Our target is the bifunctional transcriptional activator and DNA repair enzyme AdaA from Clostridium puniceum, possibly just one domain of it: MLNDFCIKKNTTTELKNERNLERLKIITDYIDENYKDNISLDEIATNYQFSKEYLATIFKKYMGITVGTYLKNIRLTSAYRDLMNSNYSINQLAFDNGFPNIKSFINSFKEHYGETPYKYKKNFENNLY

And here is our starting design, a 74-residue minibinder: RRRFRRLLREFLRELEELEESEGGTLARVLQLYLASRGEFRAAAEEEGDEGAAFFFQREFWKAFLAVVERRAAA

The predicted pose of the binder on its target:
Amino acid sequence: MLNDFCIKKNTTTELKNERNLERLKIITDYIDENYKDNISLDEIATNYQFSKEYLATIFKKYMGITVGTYLKNIRLTSAYRDLMNSNYSINQLAFDNGFPNIKSFINSFKEHYGETPYKYKKNFENNLY
Amino acid sequence: RRRFRRLLREFLRELEELEESEGGTLARVLQLYLASRGEFRAAAEEEGDEGAAFFFQREFWKAFLAVVERRAAA
């Protein structure tokens, strides 16, 4: 009886992990493909038949950060790449990467990279370090 | 950044060894990932460079997911 419980517990745990990882892949793929648009957990939960609370729980467990922080960081990573590889204005960088306004972009970029996007680009272009 | 790169290299090596072993179950791969991620997050909080930290954290995640996907395909 105890051996049966232990066997069932191990099998159940592996099945739960596999299910959680499958759903997490769906969430991260969705974010990676759609980060430039508005994204809501309600929409993801509805489209893939997850509860919003379940999504938040497994995302934090396996990623170590919230979905919202992940989305913000993906947007910042894309904006950083565009900053280094284009002549886009700072306004265009924010808009193209899904930020709701330039102030939010500048603040988030500075928090993430340590300097404003304006100063970061100027230092890179001048090569006067 | 050298610390982040070292932690990633150690994780990738251990992940490869575990995947090549006959005992590389999903549970063991997940345990390795979670432990390595925890060690990495502690280092990231000490360094304060969130941009670099996020870049390397995604590399941990991508490497782990690639192993999970190969196991599902087998």

The site is mostly helical. The binder's second helix lies against target N17, E18 and K61 to M63. Its third helix runs from target H112, past Y70 and I74, to L21 and K25. Every structure and outcome you'll meet here is computed, so treat each as plausible but unmeasured. We compare each candidate with the best design so far, which we'll call the baseline.

## Candidate 1: L30→G

We begin in the binder's second helix, where L30 rests against target N17 and Y62. Following L30→G, the binder is predicted to bind less tightly, and it has no reliable placement. Glycine removes the side chain and tends to loosen helices, so either effect could be responsible.

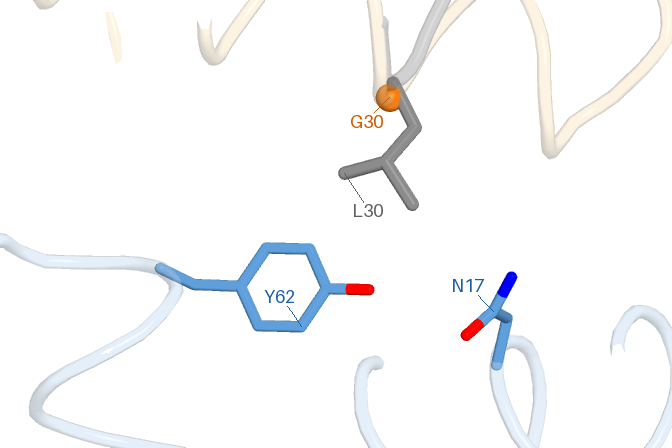
Binder edit L30→G, with the old side chain in gray, the new residue in orange, and target N17 and Y62 in blue. Only one of the repeated predictions is pictured each time, with dashes for its possible hydrogen bonds; the text goes by what most predictions agree on, which may be fewer bonds.

## Candidate 2: L65→W

Binder L65, in the third helix, has no steady contact with the target. Checked in silico, L65→W looks like a major downgrade. No convincing complex emerges, perhaps because tryptophan needs more room than this position offers.

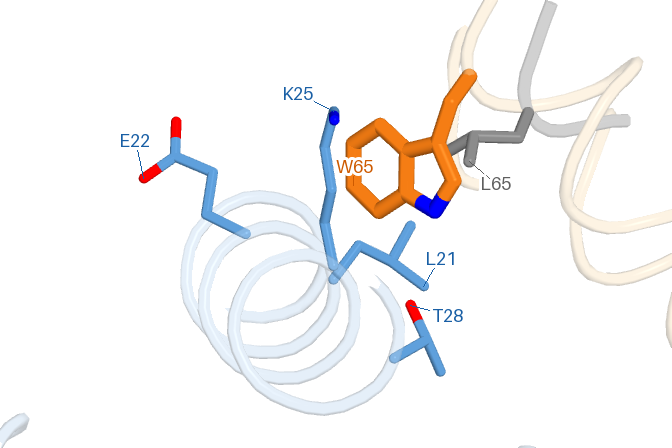
Binder edit L65→W beside target L21, E22, K25 and T28.

## Candidate 3: E69→K

One turn along, binder E69 lies against target K25 and forms a salt bridge with it. In this binder, E69→K sharply reduces predicted binding. The docking becomes uncertain, plausibly because we have traded an attraction for two positive charges facing each other.

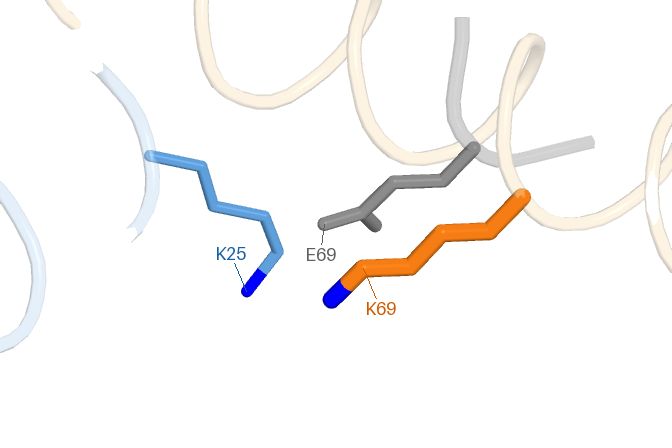
Binder edit E69→K, laid onto the baseline pose, with target K25.

## Candidate 4: R37→L/F54→K/R58→K/E69→D

Binder R37 hydrogen-bonds to the backbone of target K61 and Y62 and touches M63. Binder F54 sits among target I65, Y70, N73 and I74, while binder R58 and E69 pair with target D32 and K25, respectively. Given all four edits, the binder will likely bind far worse. The model cannot place it with confidence. Putting a charge into that largely hydrophobic patch is suspect, but we can't separate the edits.

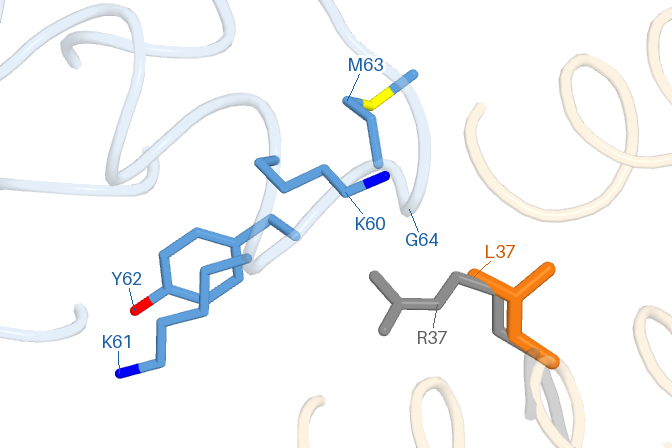
Binder edit R37→L, laid onto the baseline pose, with target K60 through G64.

## Candidate 5: Y33→W/F64→Y/V68→I/E69→Q

Binder Y33 hydrogen-bonds to the backbone of target Y62, binder F64 and V68 cover target L21, and binder E69 pairs with target K25. The computed affinity of this variant comes out far behind the baseline, with no dependable pose. Each replacement resembles the original, yet together they alter shape, hydrogen bonding and charge, and any of those might matter.

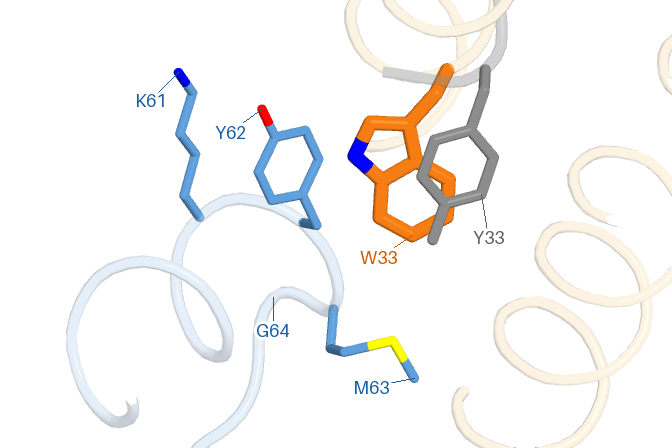
Binder edit Y33→W, laid onto the baseline pose, with target K61 through G64.

## Candidate 6: E39→A/E50→P/Q57→R/R58→H

Binder E39 has no steady partner, and binder E50 leans on target H112. Binder Q57 hydrogen-bonds to the backbone of target M63, while binder R58 meets target D32 and I74. Given these edits, the model expects greatly diminished binding. It offers no trustworthy arrangement, so we can't blame any single edit.

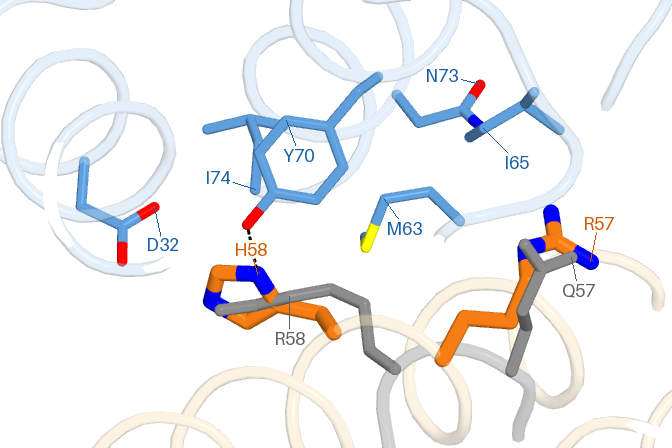
Binder edits Q57→R/R58→H with target D32, M63, I65, Y70, N73 and I74.

## Candidate 7: R37→E

Now we change binder R37 alone, the residue that reaches the target backbone at K61 and Y62. Following R37→E, the binder is predicted to bind much less tightly, and its position becomes unclear. Arginine can donate hydrogen bonds to backbone carbonyls and glutamate cannot, which probably contributes.

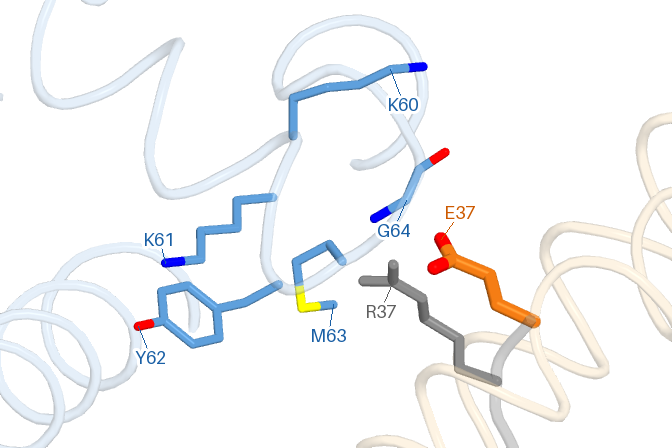
Binder edit R37→E, laid onto the baseline pose, with target K60 through G64.

## Candidate 8: G51→A

Our baseline is still the starting design. Binder G51, early in the third helix, makes a backbone-to-backbone hydrogen bond with target H112. In silico, G51→A looks like an upgrade, and we carry it forward. The hydrogen bond remains, and alanine now nestles against target H112 and Y113. Its methyl group probably fills a small space and may steady the helix too.

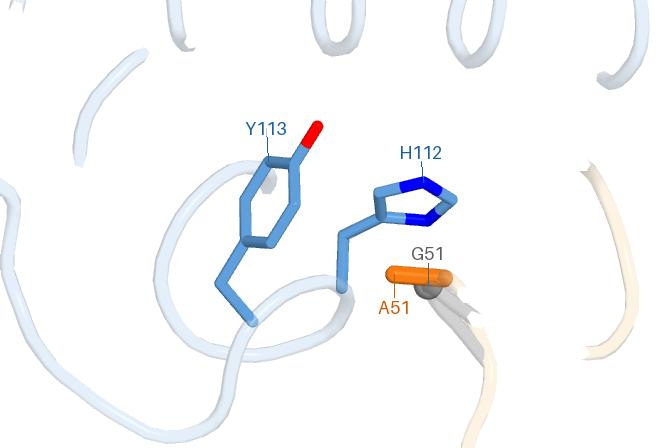
Binder edit G51→A with target H112 and Y113.

## Candidate 9: R37→W

Back to binder R37, with its hydrogen bonds to the target backbone and its contact with target M63. Here R37→W greatly reduces modelled binding. Tryptophan still touches M63, but the hydrogen bonds are gone. Together with the glutamate result, that suggests this spot needs arginine's flexible reach and donor groups.

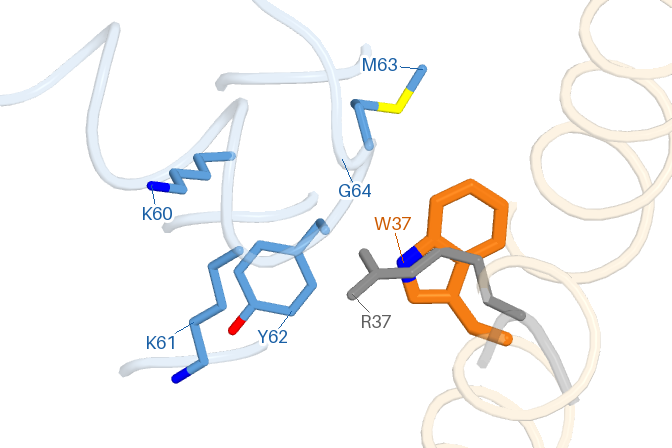
Binder edit R37→W with target K60 through G64.

## Candidate 10: A51→N

Our new binder residue A51 sits against target H112 and Y113. If the binder is given A51→N, it will likely bind far worse. We get no reliable complex to inspect. Since alanine beats both glycine and asparagine, I'd infer that this space suits a methyl group and resists something larger and polar.

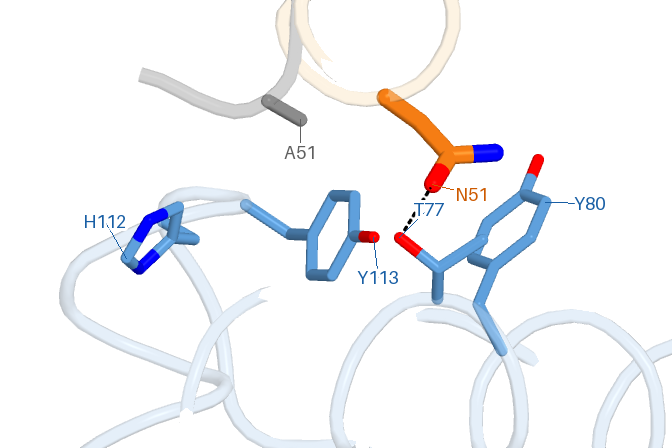
Binder edit A51→N with target T77, Y80, H112 and Y113.

## Candidate 11: Y33→V

In the second helix, binder Y33 hydrogen-bonds to the backbone of target Y62. The predicted affinity of Y33→V comes out far behind the baseline, and the pose is uncertain. Valine is short and has no hydroxyl. The earlier tryptophan also lacked one, so a well-placed hydroxyl may be what counts.

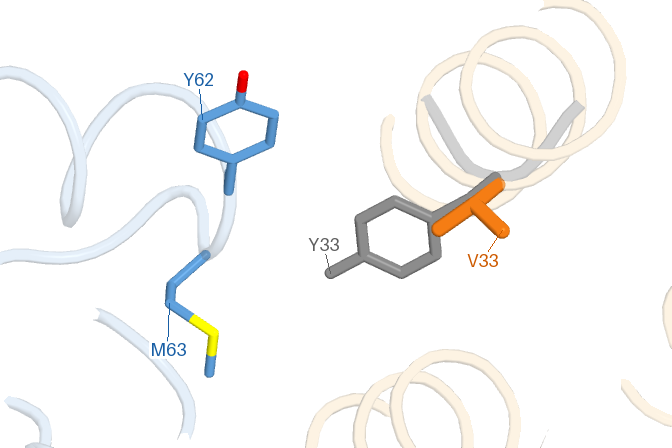
Binder edit Y33→V, laid onto the baseline pose, with target Y62 and M63.

## Candidate 12: G24→A/V29→L/F55→E/R58→H

Binder G24 in a loop, V29 in the second helix and F55 in the third all lack steady target contacts. Binder R58 forms a salt bridge with target D32 and lies against Y70 and I74. Given these edits, the model expects greatly improved binding, and all four enter the baseline.

Binder H58 now hydrogen-bonds to target D32 and Y70 while staying against Y70 and I74. Binder E55 grazes target T77 and Y113, and binder A24 and L29 still have no steady partners. Elsewhere, binder L26 gains contact with target N17, binder R37 meets target G64, and binder W61 hydrogen-bonds to target T28. Binder R41 loses a hydrogen bond to the backbone of target G64 but also escapes the like charge of target K60, and binder E50 eases off target H112.

The interface seems to have resettled, and no single edit earns the credit. Remember that R58→H also appeared in candidate 6, in different company.

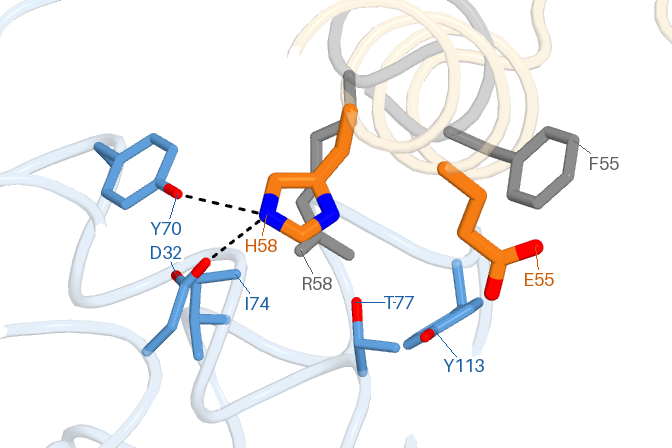
Binder edits F55→E/R58→H with target D32, Y70, I74, T77 and Y113.

## Candidate 13: Q57→H

Binder Q57 originally reached the backbone of target M63, but in this baseline it has no steady contact. Checked computationally, Q57→H looks like a large downgrade. Histidine finds no steady partner either, and the binder shifts on the target. The contacts don't explain this one.

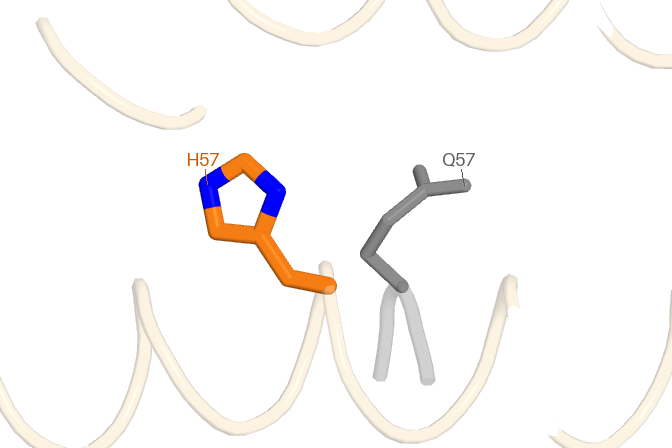
Binder edit Q57→H, with no target residue close enough to draw.

## Candidate 14: E50→P

At the start of the third helix, binder E50 now only brushes target H112. In this binder, E50→P boosts predicted binding, so we keep it. Proline settles against H112. Binder E55 rests on target T77 and hydrogen-bonds to Y113, and the backbone of binder L26 gains a hydrogen bond to target E14. Proline often suits a helix's first turn, and its rigidity may help seat this end. This edit, too, was in candidate 6, so a losing group can contain an edit that helps in another setting.

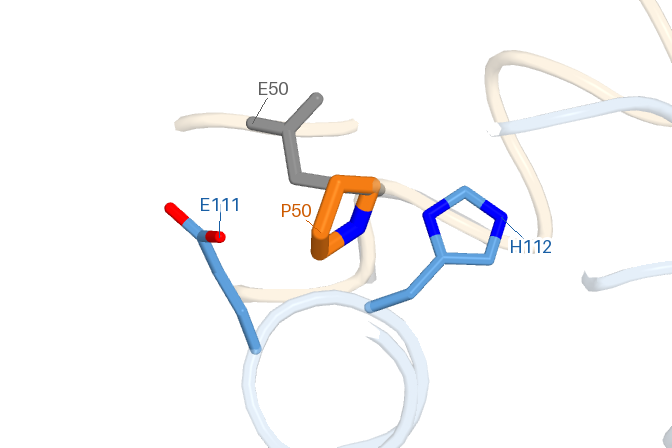
Binder edit E50→P with target E111 and H112.

## Candidate 15: A72→K

At the other end of that helix, binder A72 makes glancing contact with target E18. With A72→K, the binder will likely bind far worse. The model finds no convincing placement. You might have expected lysine to pair with that glutamate. Crowding is possible, but the contacts leave the cause open.

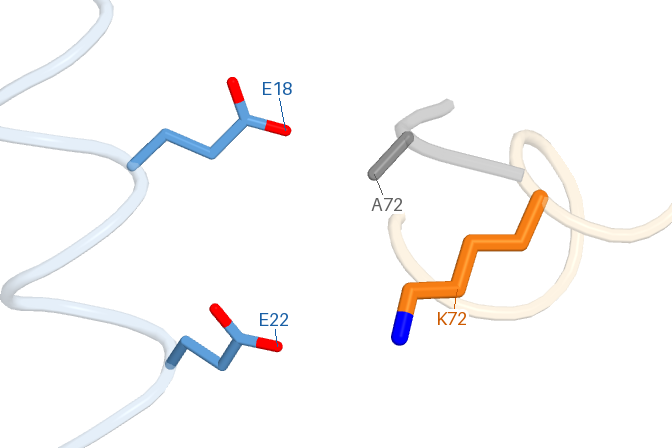
Binder edit A72→K, laid onto the baseline pose, with target E18 and E22.

## Candidate 16: R71→K

Next door, binder R71 forms a salt bridge with target E14. The computed affinity of R71→K comes out about even, so the baseline stays. Lysine has no steady contact, binder L26 loses its hold on target E14, and binder P50 no longer sits snugly on target H112. Apparently those contacts can loosen at little cost.

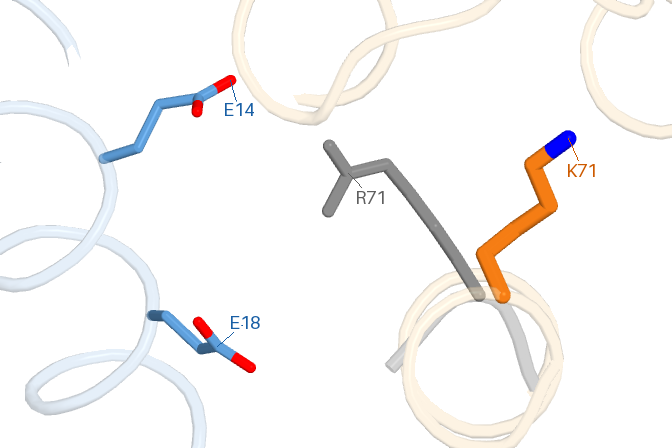
Binder edit R71→K with target E14 and E18.

## Candidate 17: A74→Q

Binder A74 is the C-terminal residue and has no steady target contact. Given A74→Q, the model expects essentially unaltered binding, and we keep alanine. Glutamine finds no partner either, probably because this tip lies outside the interface.

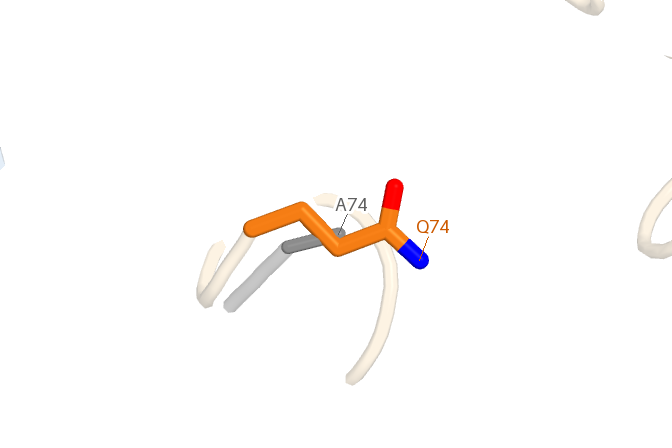
Binder edit A74→Q, with no target residue close enough to draw.

## What the predictions favor

Our best design is candidate 14, which carries G24→A/V29→L/E50→P/G51→A/F55→E/R58→H and is predicted to bind far better than the start, with a confidently modelled interface: RRRFRRLLREFLRELEELEESEGATLARLLQLYLASRGEFRAAAEEEGDPAAAFEFQHEFWKAFLAVVERRAAA

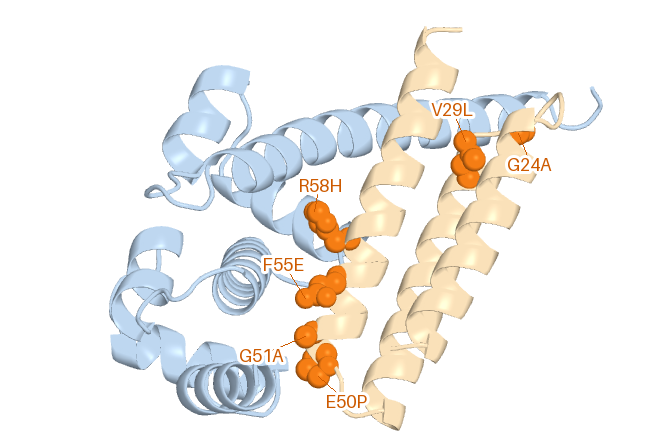
The whole final complex, with the target in pale blue, the binder in pale orange, and side chains that differ from the start as orange spheres.

So what does this target want? The predictions favor a hydrophobic face. Binder F54 sits among target I65, Y70 and I74, binder L26, W61, F64 and V68 gather around target L21, and binder L30 rests on target Y62. Among these, only L30 was edited alone.

Around that face, they favor well-placed hydrogen bonds. Binder Y33 and R37 reach the target backbone around Y62, and every candidate replacing either falls far behind. Binder H58 meets target D32 and Y70, and binder E55 meets target Y113, though neither edit was isolated. Beside target H112, the preference is for compact residues, with proline at binder position 50 and alanine at 51.

Charged partners complete the picture. Binder K62 pairs with target D29 and D32, and binder R71 with target E14, although that last bridge seems dispensable.

The predictions argue against glycine at binder position 30, asparagine at 51, histidine at 57, tryptophan at 65, and lysine at 69 or 72. Binder Q57, E69 and A72 have no firm contact in the final complex, so be careful about assuming that such a position is free to change.